# Fitting a helical minibinder to bacteriohemerythrin

We began with a 66-residue minibinder whose two helices lay against a mostly helical face of bacteriohemerythrin from Burkholderiaceae. Nothing was tested at the bench: the structures and all effects on binding were model predictions.

Target: MTKHLEAMAWIEAFELGNPSIDETHREFIQMVNALLNANAENLDACLAAFVDHARDHFGEEDRLMAQSGYTNARCHIDEHRAVLASVEEVRGLPDDRRFIVGQRLAQELARWFPGHLDVMDRGLVDWLVRHRTGGAPLKFMRQKPEASAGQVDSTLCV

Starting design: QDAIEIFLAFLRQATELREEYREARKAARRARRKDREEFLEQLNDEFMDKIRRLFRSARRRIARRQ

A model of the two together, with the target as the first chain:
Amino acid sequence: MTKHLEAMAWIEAFELGNPSIDETHREFIQMVNALLNANAENLDACLAAFVDHARDHFGEEDRLMAQSGYTNARCHIDEHRAVLASVEEVRGLPDDRRFIVGQRLAQELARWFPGHLDVMDRGLVDWLVRHRTGGAPLKFMRQKPEASAGQVDSTLCV
Amino acid sequence: QDAIEIFLAFLRQATELREEYREARKAARRARRKDREEFLEQLNDEFMDKIRRLFRSARRRIARRQ
């Protein structure tokens, strides 16, 4: 009945070319692998460590999106919010459900992350390269119809 | 309670939509279309809109249950 969980491997295709982002992605994969291989005794600690890392990681990406005027920021931020909310929901489950649902979350994160990285994170890295201004003139970026990055960040009081 | 199932479904569905988008993007690049950059941008916009709608639906369902 119980299925063995597979660990995520780092592959060359995950390299986006931004050293800081690539390093945090390696750490993220390590955290997902820890969840995949967790037992009932250490799951709570693995979830806590994941939340701490994910908040730092997603927060840094969200900041870069806002500062650079990244036009696809809203969907990217929404997925980050869904992941964090998912982990917090699992952490609040009763003891008799938390492990099995936590394992389902880990499996879903492992399936979700490679595509998120390839589309959303690569999109951000490519955007940053094209707009390497040292954080300077974002005016040409606000021409994007979404303006979601700026508006989303200006509503951080959420 | 059911909030976690809604979030898990969102992540799964977002992953499925993204794989569909990645395949379409790959096919468009191989076709070497003269309007390739514009078409790729259109695919991206449609994908992003689908993700936004999916997340909005998930949020509404969570709000109704809580």

Along the binder's first helix, Ile4, Phe7, Leu8 and Leu11 covered a patch that included the target's Ala82, Val90, Leu105 and Trp112. Glu5, Arg18, Arg22 and Arg25 formed salt bridges, while the second helix rested near the target's Cys75 and Met120. Throughout, residues numbered above 66 belong to the target, and the rest to the binder.

A script chose the mutations. Each round was compared with the parent sequence, meaning the best design up to that point.

## Round 1: R25K

We start on the first helix, where Arg25 formed a salt bridge with the target's Asp118. With lysine there, the modelled interface deteriorated. Lys25 kept the charge but found no stable partner. Its shorter reach may explain the missing bridge, though that loss need not explain the decline.

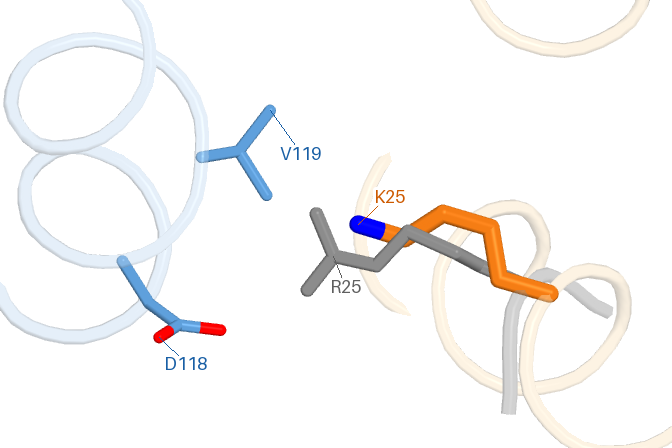
R25K near the target's Asp118 and Val119, with the old side chain gray, the new one orange and target residues blue. Here and below, any dashes link polar atoms that lie close in one sampled model; only those that persist from model to model count as bonds in the text.

## Round 2: F55Y

Phe55, on the second helix, rested against the target's Asp78 and Ala82. Tyrosine improved the modelled interface, and F55Y entered the parent sequence. The ring kept the same partners, so the contacts did not explain the gain. Perhaps a hydroxyl suited this partly polar surface.

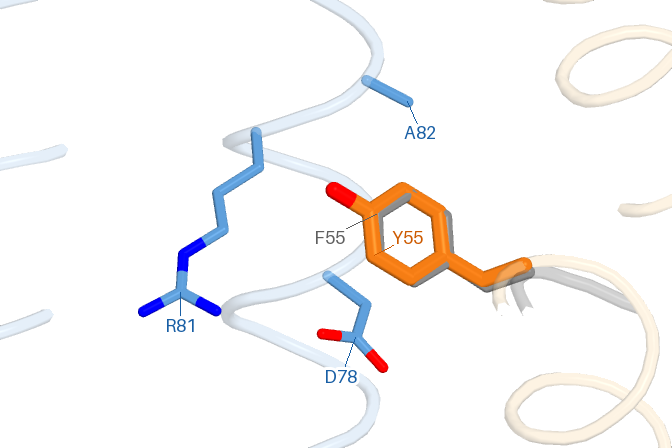
F55Y with the target's Asp78, Arg81 and Ala82.

## Round 3: T15Q

Thr15, on the first helix, lay against the target's Trp112. The modelled interface deteriorated when it became glutamine. Gln15 only grazed Arg111, Trp112, Gly115 and His116, and a new bridge from Arg12 to Glu108 did not compensate. Compact threonine probably fitted beside the tryptophan better than a longer side chain could.

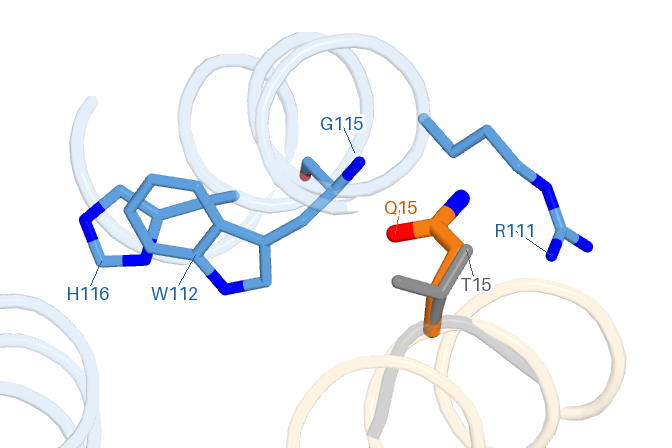
T15Q near the target's Arg111, Trp112, Gly115 and His116, with the old binder laid onto the new pose.

## Round 4: M48A

From the second helix, Met48 spanned the target's Asn72, Cys75 and Met120. Trimming it to alanine made the modelled interface deteriorate. Ala48 reached only Cys75, and Leu11 lost touch with Glu108. Methionine's length was probably what let it cover this patch.

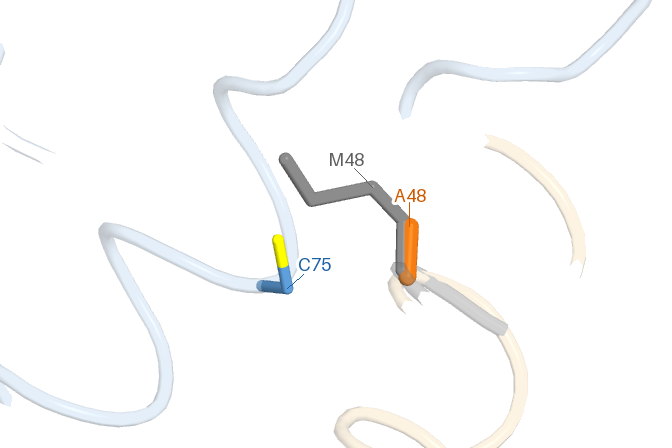
M48A beside the target's Cys75, with the old binder laid onto the new pose.

## Round 5: L8H

Leu8, early in the first helix, nestled against the target's Leu105 and Glu108. With histidine, the modelled interface deteriorated sharply. His8 kept both partners and hydrogen-bonded to Ser86, but Ile4, Phe7 and Leu11 each lost some of their original packing. A rigid, polar ring probably disturbed this hydrophobic cluster more than the hydrogen bond could repay.

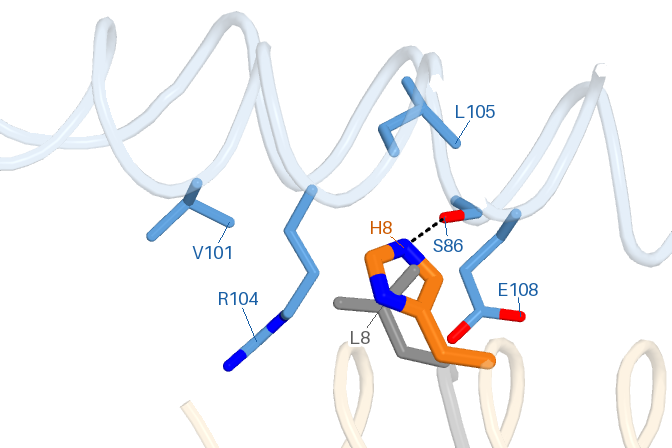
L8H among the target's Ser86, Val101, Arg104, Leu105 and Glu108.

## Round 6: T15I

We returned to Thr15, still against the target's Trp112, and tried isoleucine. The modelled interface deteriorated severely. Ile15 touched both Arg111 and Trp112, but Leu11 came away from Val83 and Glu108, and Arg12 lost its backbone hydrogen bond to Glu108. Together with the glutamine result, this suggested little room for anything larger than threonine.

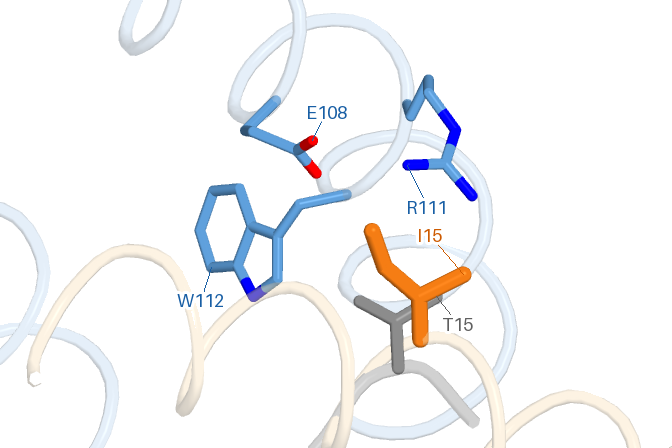
T15I with the target's Glu108, Arg111 and Trp112.

## Round 7: Q1R

Gln1, at the binder's amino terminus, had no lasting contact with the target. Arginine left the modelled interface essentially unchanged. It found no partner either, so the added charge presumably faced solvent.

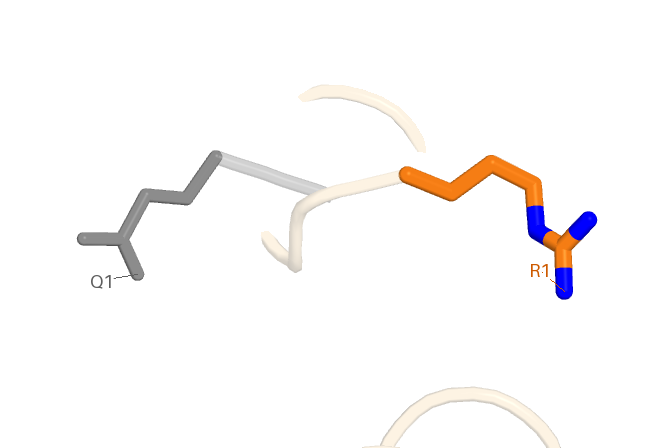
Q1R, with the old binder laid onto the new pose and no target residue close enough to draw.

## Round 8: Y55R

Next, arginine replaced Tyr55, whose ring lay on the target's Asp78 and Ala82. The modelled interface deteriorated. Arg55 formed a salt bridge with Asp78 and touched Cys157, but it left Ala82 and approached the positively charged Arg74. Met48 also lost Met120. Repulsion and the missing ring packing probably outweighed the new bridge.

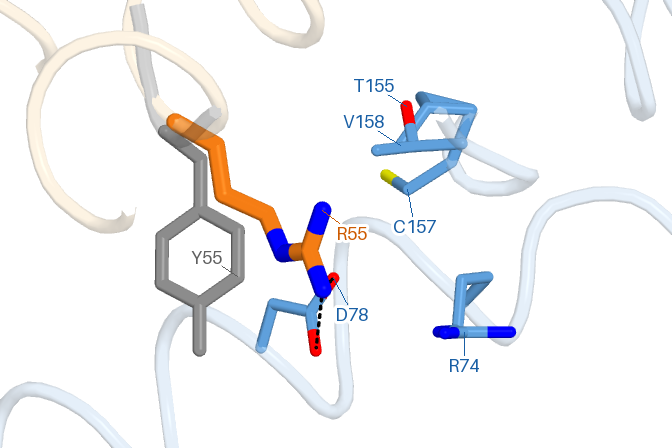
Y55R near the target's Arg74, Asp78 and Cys157, with the old binder laid onto the new pose.

## Round 9: Q1L

Back at the terminus, the unpartnered Gln1 became leucine. The modelled interface held about level. Leu1 made no stable contact, although Ile51 picked up the target's Glu79. Neither charge nor hydrophobicity seemed to matter this far from the target.

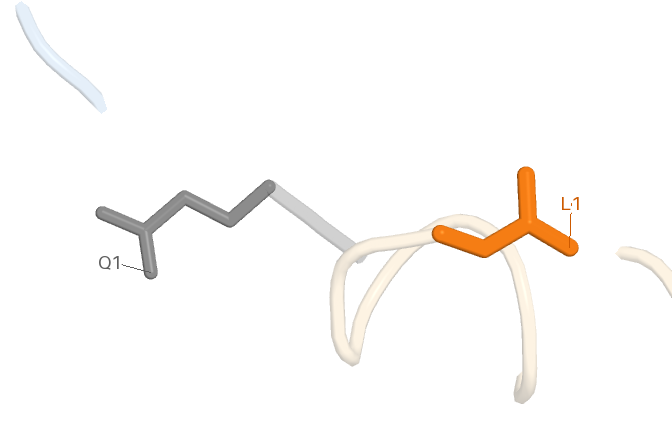
Q1L, with the old binder laid onto the new pose and no target residue within drawing range.

## Round 10: F7M

Phe7 stretched from the first helix across the target's Ala82, Ala85, Ser86 and Glu89. Methionine made no appreciable difference to the modelled interface, even though it merely brushed Ala82, Ala85 and Ser86. The ring apparently contributed less than its broad footprint suggested.

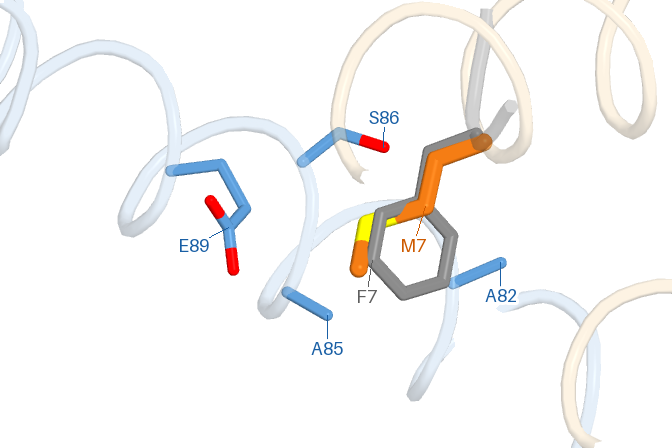
F7M with the target's Ala82, Ala85, Ser86 and Glu89.

## Round 11: I51A

Ile51, on the second helix, pressed against the target's Cys75. A large deterioration of the modelled interface followed its mutation to alanine. Ala51 still touched Cys75, but Tyr55 lost Ala82 and Leu11 lost Glu108. Isoleucine's bulk may have supported the seating of both helices.

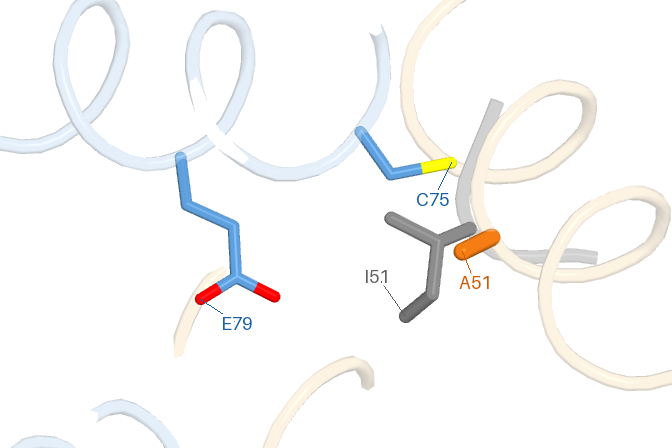
I51A beside the target's Cys75 and Glu79.

## Round 12: R18H

Midway along the first helix, Arg18 formed a salt bridge with the target's Glu79 and lay against Gly115, His116 and Val119. With histidine, the modelled interface improved, and R18H joined F55Y in the parent sequence.

His18 kept that packing, added Trp112, and hydrogen-bonded to both Glu79 and the backbone of His116. Phe47 gained Val119 and Ile51 gained Met120, while Leu11 lost Val83 and Arg12 loosened from Glu108. The compact ring probably satisfied the site's polar groups while letting its neighbours settle closer.

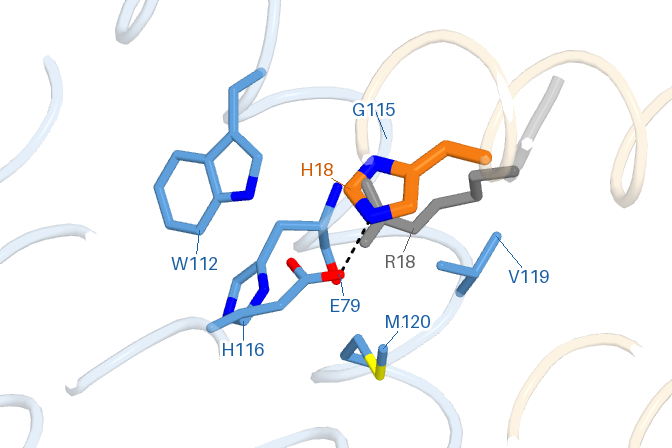
R18H among the target's Glu79, Trp112, Gly115, His116, Val119 and Met120.

## Round 13: L11Y

In this parent sequence, Leu11 rested on the target's Trp112. Exchanging it for tyrosine caused the modelled interface to deteriorate. Tyr11 reached widely, touching Leu105, Glu108, Leu109 and Trp112 and hydrogen-bonding to Ser86 and the backbone of Ala82 and Val83. Yet Thr15 lost Trp112 and Ile51 lost Cys75, so the larger ring may have wedged other parts of the binder away.

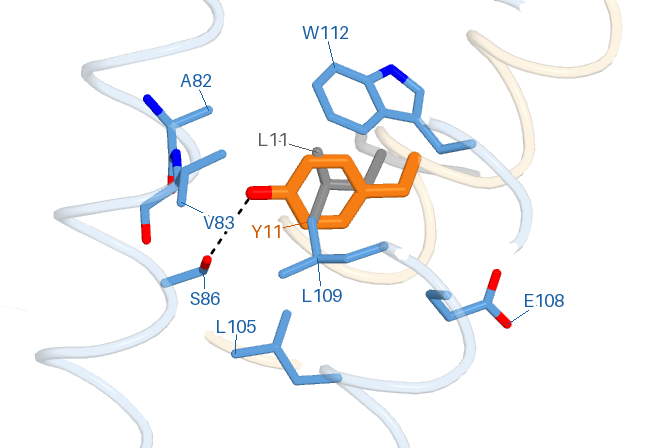
L11Y with the target's Ala82, Val83, Ser86, Leu105, Glu108, Leu109 and Trp112.

## Round 14: R12K

By now Arg12, on the first helix, only skimmed the target's Glu108. The modelled interface stayed much the same with lysine. Lys12 lay against Glu108 and made a backbone hydrogen bond to it, but those contacts seemed to count for little.

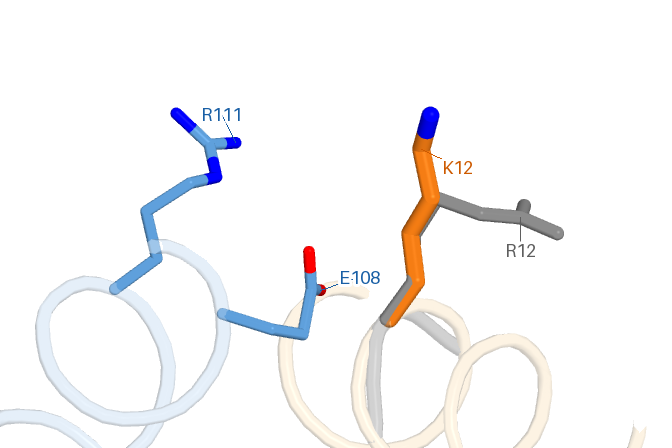
R12K near the target's Glu108 and Arg111.

## Round 15: R25M

Arg25, still paired with the target's Asp118, was changed to methionine. The modelled interface neither improved nor deteriorated noticeably. Met25 had no stable partner, so the bridge appeared dispensable in this parent sequence. Lysine had lost the same bridge in an earlier parent and fared worse, a difference the contacts did not explain.

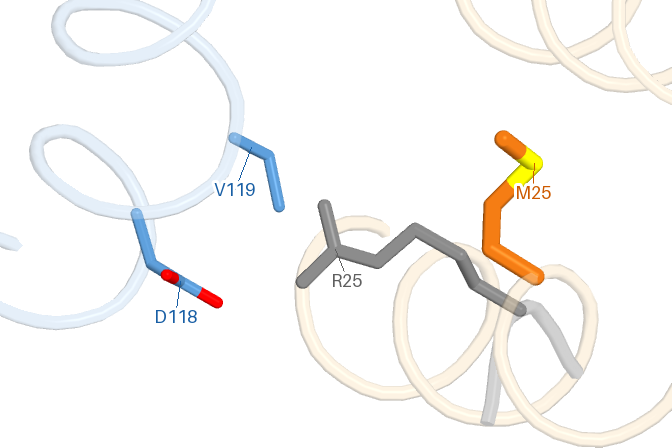
R25M near the target's Asp118 and Val119.

## Round 16: E5D

Glu5, near the start of the first helix, formed a salt bridge with the target's Arg104. Shortening it to aspartate left the modelled interface about where it was. Asp5 no longer held the arginine, suggesting that this outlying charge pair added little.

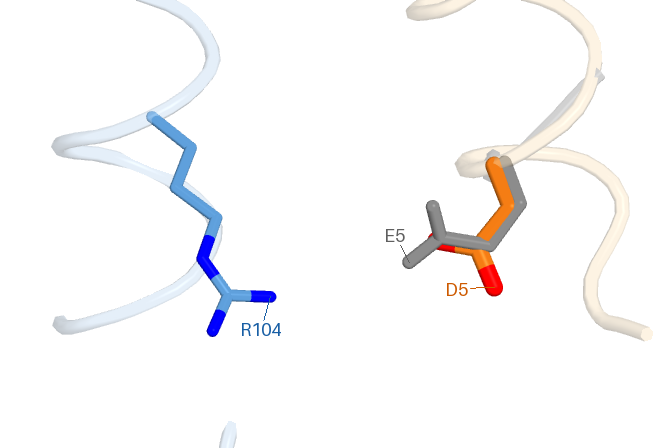
E5D beside the target's Arg104.

## Round 17: Y55H

Histidine took the place of Tyr55 over the target's Asp78 and Ala82. The modelled interface deteriorated. His55 kept Asp78 but traded Ala82 for Glu79, and the binder's Arg59 drew near the like-charged Arg74. His18 also lost Val119, and Met48 lost Met120. As with arginine, giving up a six-membered ring against Ala82 may have unsettled the fit.

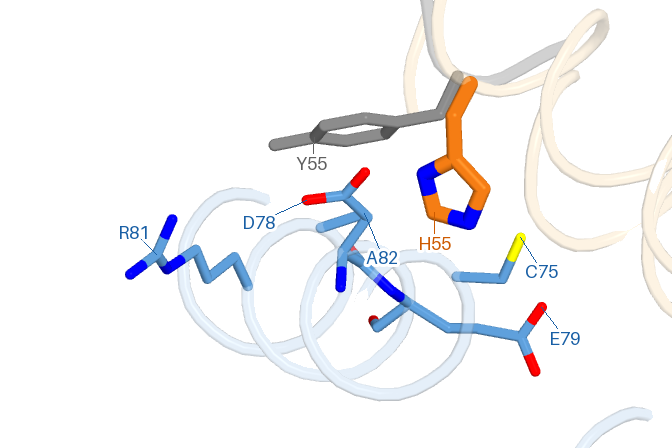
Y55H with the target's Cys75, Asp78, Glu79, Arg81 and Ala82.

## What the target wants

The best design came from round 12 and carried R18H/F55Y. Its modelled interface improved on the starting one and was predicted with confidence.

Final design: QDAIEIFLAFLRQATELHEEYREARKAARRARRKDREEFLEQLNDEFMDKIRRLYRSARRRIARRQ

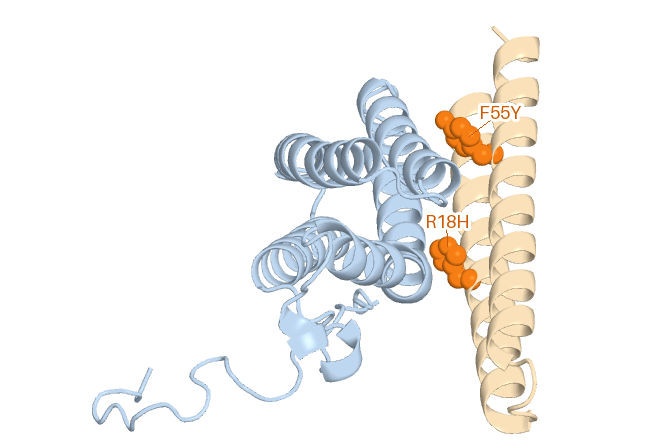
The final complex, with the target pale blue, the binder pale orange and the R18H/F55Y side chains as orange spheres.

On the binder's first helix, the predictions favored leucine at positions 8 and 11, against the target's Leu105 and Trp112, and a small threonine at 15. Position 18 did best with histidine, which combined packing with hydrogen bonds to Glu79 and the His116 backbone. On the second helix, they favored substantial hydrophobic side chains, Met48 and Ile51, over Cys75 and Met120, and tyrosine at 55 over Asp78 and Ala82.

Positions 1, 5, 7 and 12 tolerated the mutations tried, and position 25 accepted methionine, though lysine fared worse. The predictions argued against polar rings at 8 or 11, extra bulk at 15, alanine at 48 or 51, and positive charge near the target's Arg74. Above all, they favored side chains that preserved their neighbours' packing, since a new hydrogen bond or salt bridge alone did not ensure a better modelled interface.